# Side-chain edits to a minibinder against a Sphingomonas MPN domain-containing protein

A site that combines the edge of a β-strand with a largely nonpolar helical surface poses two chemical problems at once. The backbone groups of the strand need hydrogen-bond partners in the proper geometry, while the neighboring hydrocarbon side chains need a complementary shape to displace water. The MPN domain-containing protein from Sphingomonas sp. EC-HK361 presented such a site to an 82-residue minibinder.

Target sequence, possibly a single domain of the protein: MFGRMEGRDDPIAALFEPLAKAPRELCAAAYFDRRGALLGLRHCGAGDASTVELPFRSITIDTLAFGAREVVLAHNHPSGDPRPSEADLALTRRLSQALAAIDAHLHDHLIMAAGSRFSFRAAGLL

Starting binder sequence: QKEKENDNWFSLIPNKDGSFTFKPANKNGGKLSEEDYKFYIAILKKVLLFLKKFGYSEISIKSVEKIIKKLEKEYKDFLKSQ

All structures and effects on binding described here were computed predictions, and none was measured in a laboratory.

In the starting model, the binder's first strand ran beside a target strand, with binder L12 hydrogen-bonded to target L41 through their backbones. The binder's second helix laid F39, I43, V47 and F50 across a surface that included target L15, P18 and L19. Each design was compared with the parent sequence, meaning the best sequence found up to that point.

## E35D

The E35D edit left predicted affinity essentially unchanged and was not retained. Binder E35, in the second helix, only grazed target P23 and R24, and the shorter aspartate grazed P23 alone. Shortening a peripheral side chain while preserving its charge apparently mattered little, as did the accompanying loss of a hydrogen bond from binder N6 to target S58.

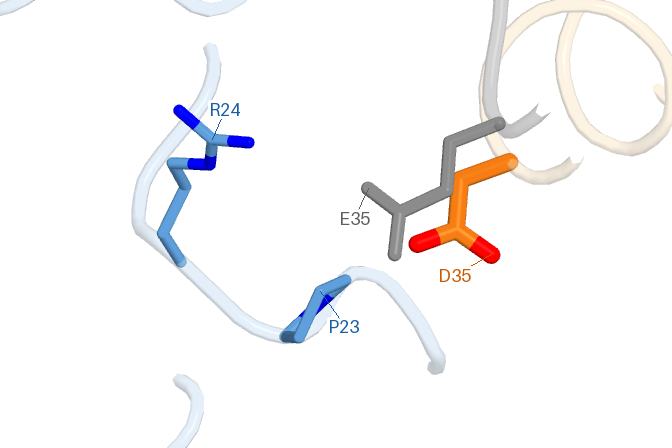
The E35D edit, with the old side chain in gray, the new one in orange, and target P23 and R24 in blue. In every panel, a dashed line is a polar contact in that particular model; some don't hold up in repeat predictions, and the text doesn't count them.

## D36G

With D36G, predicted binding was about the same, and the parent sequence stood. Neither the aspartate nor the glycine at this second-helix position made a persistent contact with the target. Glycine generally destabilizes helices, but no such cost was evident here.

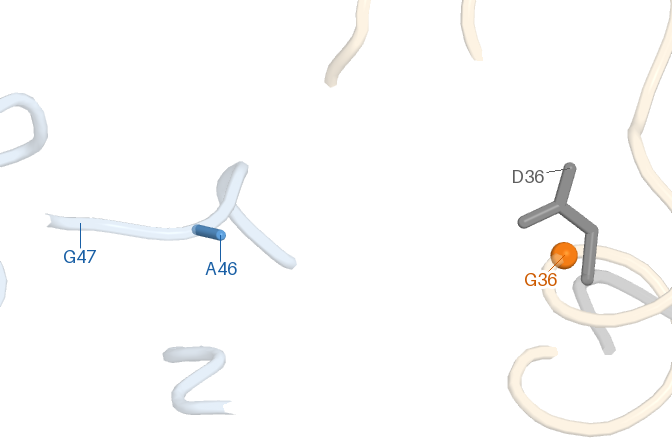
The D36G edit, shown with target A46 and G47.

## V47F

The V47F edit was expected to reduce affinity and was discarded. Binder V47, in the second helix, rested against target L15, whereas the phenylalanine variant could not be placed reliably on the target. An aromatic ring may have needed more room than this position offered.

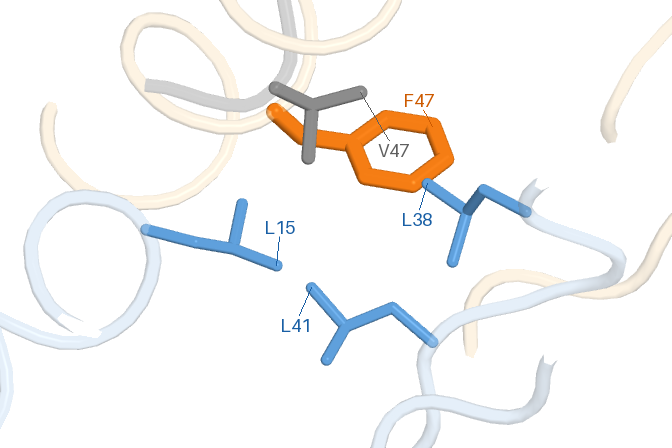
The V47F edit, shown with target L15, L38 and L41.

## K27N/F50V

The K27N/F50V design was disfavored by the calculation and was not pursued. Binder K27 lay in a loop with no lasting target contact, while F50, in the second helix, covered target M1, P11, L15 and F32. The edited binder had no dependable binding geometry. Shrinking the ring to a valine was the likelier cause, although the paired edits could not be separated.

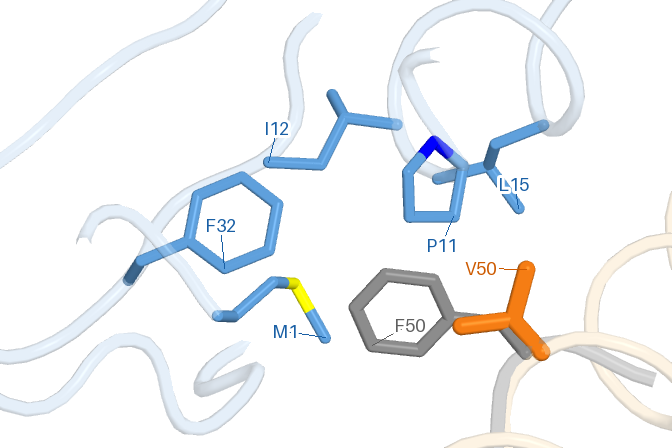
The F50V edit among target M1, P11, I12, L15 and F32.

## I43Y

Predicted affinity was lower with I43Y, so isoleucine was kept. Binder I43 projected from the second helix onto target P18 and L41, but the arrangement of the tyrosine variant was uncertain. A bulky ring bearing a hydroxyl group was plausibly a poor match for the nonpolar junction of the target's helix and strand.

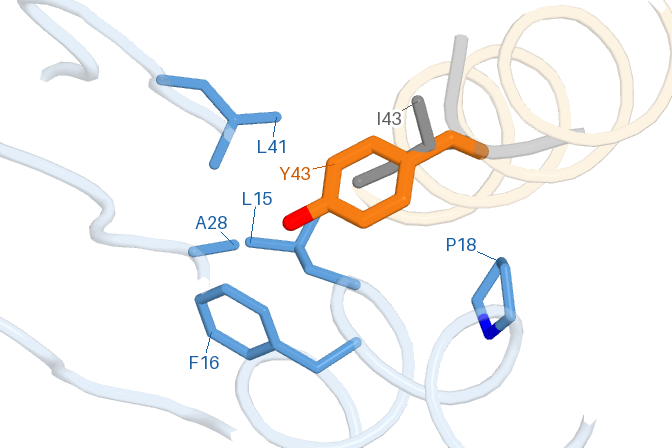
The I43Y edit with target L15, F16, P18, A28 and L41.

## L12K/F50K

For L12K/F50K, predicted binding was weaker, and neither edit was carried forward. In the parent sequence, L12 paired with the backbone of target L41, and F50 covered the nonpolar patch around target L15. The double lysine variant yielded no reliable complex. Lysine can form the same backbone bonds as leucine, so the cost of burying a charge at position 50 was a reasonable explanation, though position 12 may have contributed.

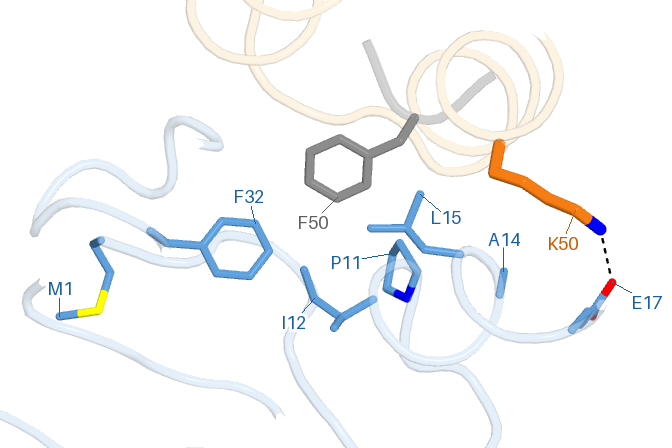
The F50K edit with target residues including P11, L15, E17 and F32.

## F20I

The F20I edit made no appreciable difference to predicted affinity and was not adopted. Binder F20, in the second strand, only brushed target L38, and isoleucine made no consistent contact. The ring seemed to contribute little to the interface in this sequence.

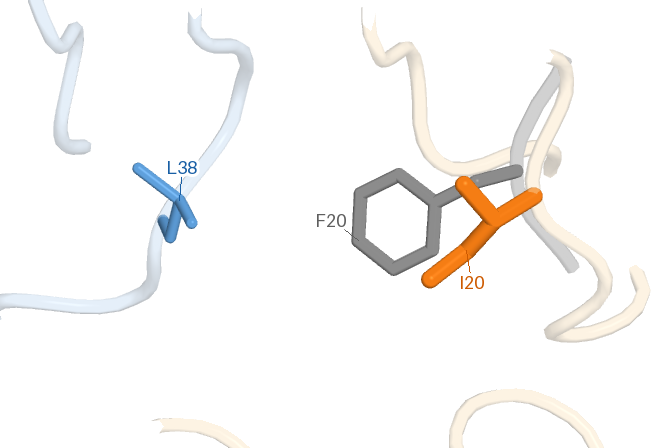
The F20I edit, shown with target L38.

## F50N

The single edit F50N was expected to hurt binding, and the parent sequence was retained. A small polar amide replaced the ring that had covered target M1, P11, L15 and F32, and the binder's placement became uncertain. This design isolated position 50 and supported the inference that losing its large hydrophobic surface had also harmed the earlier valine and lysine variants.

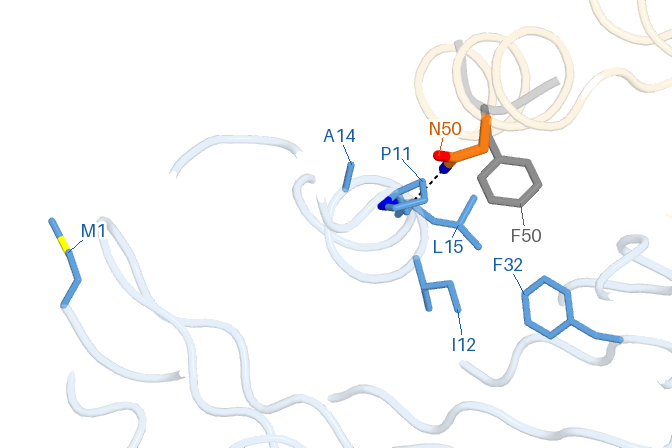
The F50N edit among target M1, P11, I12, A14, L15 and F32.

## K4I

The K4I edit was expected to enhance affinity, and this design became the parent sequence. Binder K4, in the first helix, had no sustained target contact, whereas isoleucine lightly touched target C44, G45 and P55. A nonpolar side chain may have suited this edge of the site better than a charged one. However, the new contacts were marginal and binder N6 lost its hydrogen bond to target S58, so the contacts did not fully explain the gain.

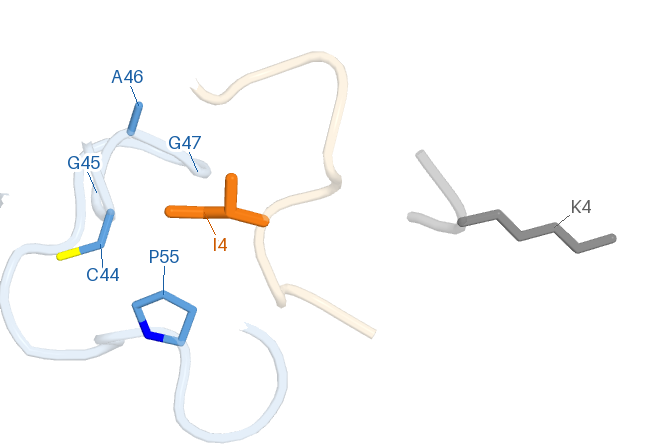
The K4I edit near target C44, G45 and P55, with the old binder laid onto the new pose.

## V47I

Predicted affinity was much lower with V47I, and valine was kept. Binder V47 had contacted target L15, and adding one methylene group left the complex without a trustworthy arrangement. Together with V47F, this suggested little tolerance for extra bulk, although size alone did not explain why so small an addition had so large an effect.

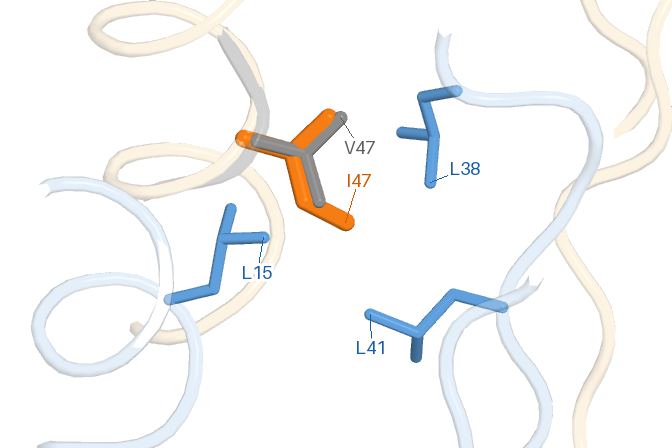
The V47I edit, shown with target L15, L38 and L41.

## Y56H

Predicted binding was much stronger with Y56H, which joined K4I in the parent sequence. Binder Y56, in a loop, had formed a hydrogen bond to the backbone of target L38. Histidine preserved that bond and also settled against target A37. Elsewhere, binder V47 and L51 gained contact with target L38, and binder P14 with target F66. Because histidine presents its hydrogen-bonding atoms on a shorter side chain, it may have let the surrounding surfaces approach more closely.

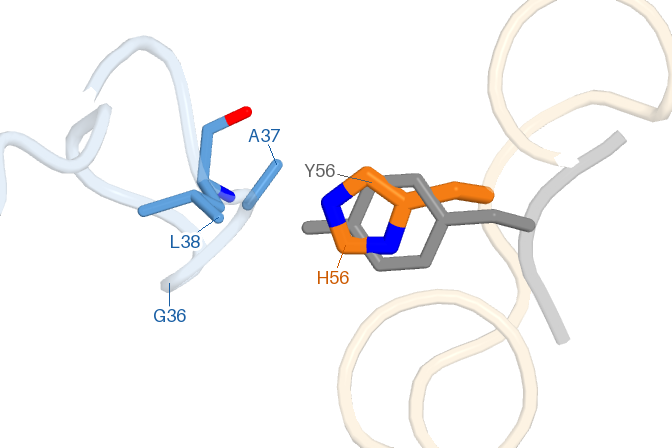
The Y56H edit beside target G36, A37 and L38.

## F20Y/I43F

The F20Y/I43F design was strongly disfavored by the calculation and was dropped. Binder Y20 formed a hydrogen bond to the backbone of target L38, where phenylalanine had made only glancing contact. Binder F43 kept the isoleucine's contacts with target P18 and L41 and also reached F16 and L19. Farther along the helix, however, binder V47 lost target L38 and binder F50 lost target L15. A ring at position 43 may have displaced the helix, consistent with I43Y, but this pair alone could not assign the cause.

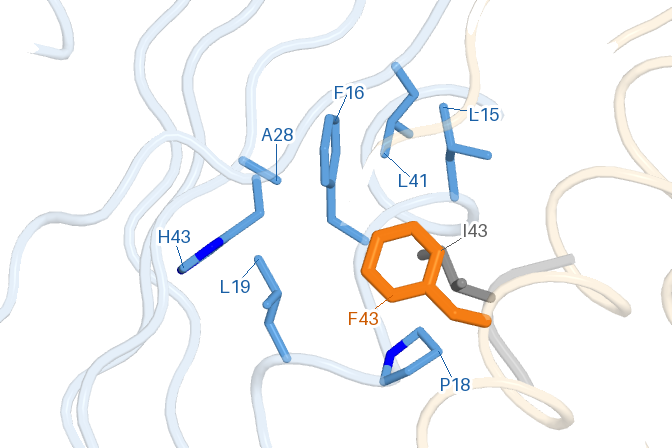
The I43F edit with target residues including F16, P18, L19 and L41.

## K46S/F50I

Combining K46S and F50I was expected to reduce affinity greatly, so both were discarded. Binder K46, in the second helix, had lain against target L15 and P18 and formed a salt bridge with E17, whereas serine reached only L15. Binder I50 retained target P11 and L15 but lost the ring's contacts with M1, F32 and L38. Binder F39 and V47 also parted from target L26 and L38, respectively. The two smaller side chains probably left this face underpacked, and hydrophobicity alone appeared insufficient at position 50.

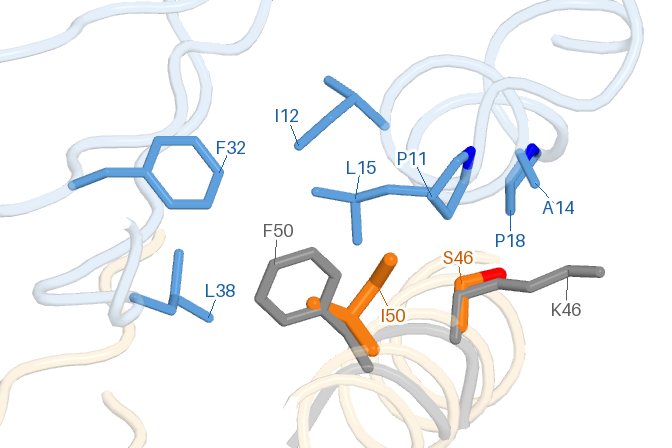
The K46S/F50I edits with target residues including P11, L15, P18, F32 and L38.

## P14A/F54M

Predicted affinity was higher with P14A/F54M, and both edits entered the parent sequence. Binder P14, in the first strand, had contacted target L39 and F66. Alanine gave up F66 but stayed against L39 and formed a backbone hydrogen bond with it. Proline lacks an amide hydrogen, so its replacement plausibly allowed the strand pairing to extend.

In the second helix, binder F54 had touched target M1 and P11, while the more flexible methionine touched M5 and P11. Target L38 gained packing from binder F20 and lost it from V47. Neither edit was tested alone, so the improvement belonged to the pair.

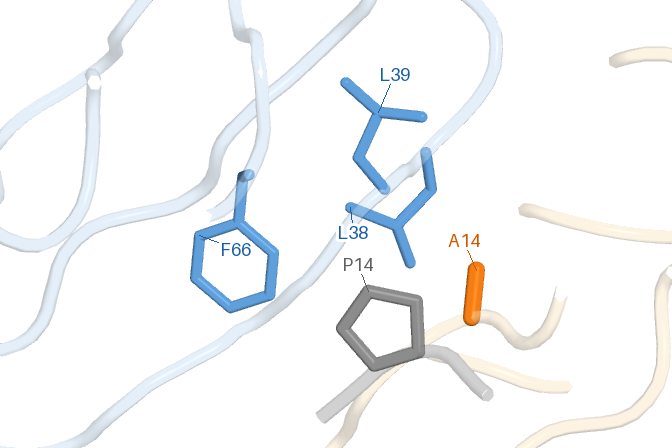
The P14A edit with target L38, L39 and F66.

## K46Q

The K46Q edit was about neutral for predicted binding, and lysine remained. Glutamine preserved the contacts with target A14, L15 and P18 but lost those with E17, including the salt bridge. Binder I43 and F50 also lost contact with target H43 and I12, respectively. The charge thus seemed dispensable. If serine had contributed to the earlier decline, its short reach was the more likely reason.

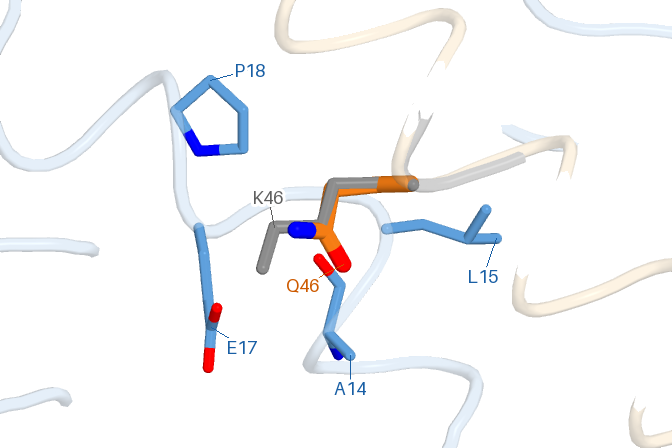
The K46Q edit with target A14, L15, E17 and P18.

## E5R/L12G

The E5R/L12G pair was expected to hurt binding and was not retained. Binder E5, in the first helix, had no regular target partner, whereas arginine formed a backbone hydrogen bond to target R42 and a further hydrogen bond to S58. Binder G12 kept the backbone pairing with target L41, but binder F10 no longer packed against that residue. Glycine's flexibility may have loosened the strand enough to outweigh the new bonds, although an adverse effect of arginine could not be excluded.

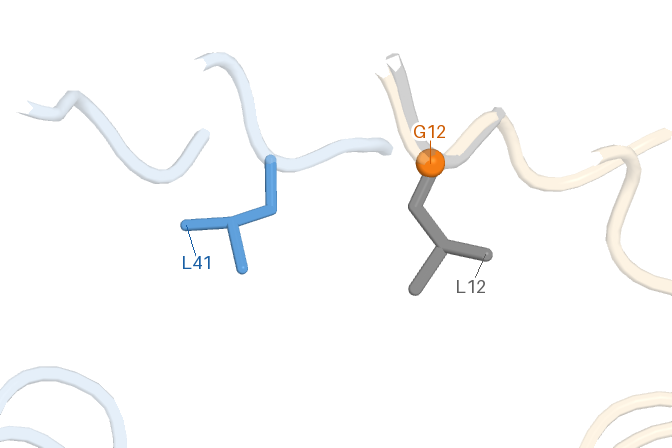
The L12G edit beside target L41.

## V47A

With V47A, predicted affinity stayed near that of the parent sequence, which was kept. Alanine only skimmed target L15, against which valine had packed, and binder F10 lost contact with target L41. Set beside the phenylalanine and isoleucine variants, this suggested that avoiding excess bulk at position 47 mattered more than filling the space.

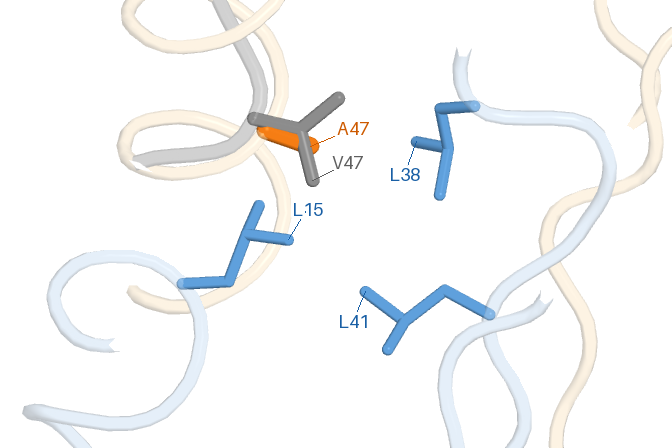
The V47A edit, shown with target L15, L38 and L41.

## F20Y

On its own, F20Y left predicted binding much the same and was not adopted. Tyrosine kept the phenylalanine's packing against target L38 and added a hydrogen bond to its backbone, while binder I43 lost contact with target H43. The new bond may merely have repaid the cost of removing water from the hydroxyl. This result pointed to I43F as the main liability in F20Y/I43F, although the parent sequences differed.

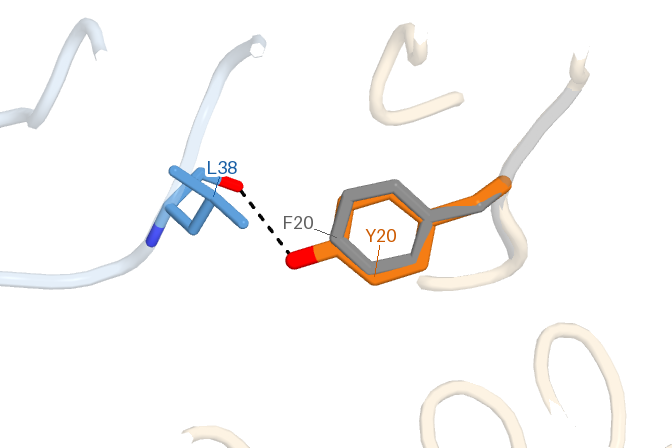
The F20Y edit beside target L38.

## K4I/P14A/F54M/Y56H

The best design overall carried K4I/P14A/F54M/Y56H. Its predicted binding was much stronger than that of the starting binder, and its interface was modelled with confidence.

Final binder sequence: QKEIENDNWFSLIANKDGSFTFKPANKNGGKLSEEDYKFYIAILKKVLLFLKKMGHSEISIKSVEKIIKKLEKEYKDFLKSQ

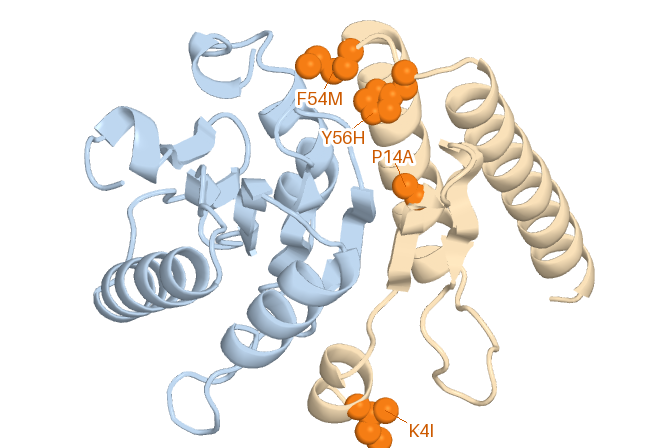
The final complex, with the target in pale blue, the binder in pale orange, and side chains that differ from the start as orange spheres.

## What the predictions favored

The predictions favored a binder strand paired with the target's backbone, with binder F10, L12 and A14 bonded to target H43, L41 and L39, respectively. Alongside these, binder W9 covered target R42 to C44, P55 and S58, binder S11 hydrogen-bonded to target R42, and binder I13 met target F66. Proline and glycine appeared best avoided in this strand, though both inferences rested on paired edits.

On the second helix, the calculation favored nonpolar side chains of particular sizes. Binder F39 and A42 lay against target P18 but were never varied. Position 43 preferred isoleucine to an aromatic ring, position 47 accepted valine or alanine but neither larger residue tried, and position 50 did best with phenylalanine. Position 46 accepted lysine or glutamine, both long enough to lie across the target helix, and methionine was compatible with position 54.

The clearest predicted gain came from histidine at binder position 56, against target A37 and L38, with a smaller one from isoleucine at position 4. Binder positions 20, 35 and 36 were indifferent to the single edits tried. The main things to avoid were extra bulk at positions 43 and 47 and a smaller or polar residue at position 50, and added hydrogen bonds did not by themselves ensure higher predicted affinity.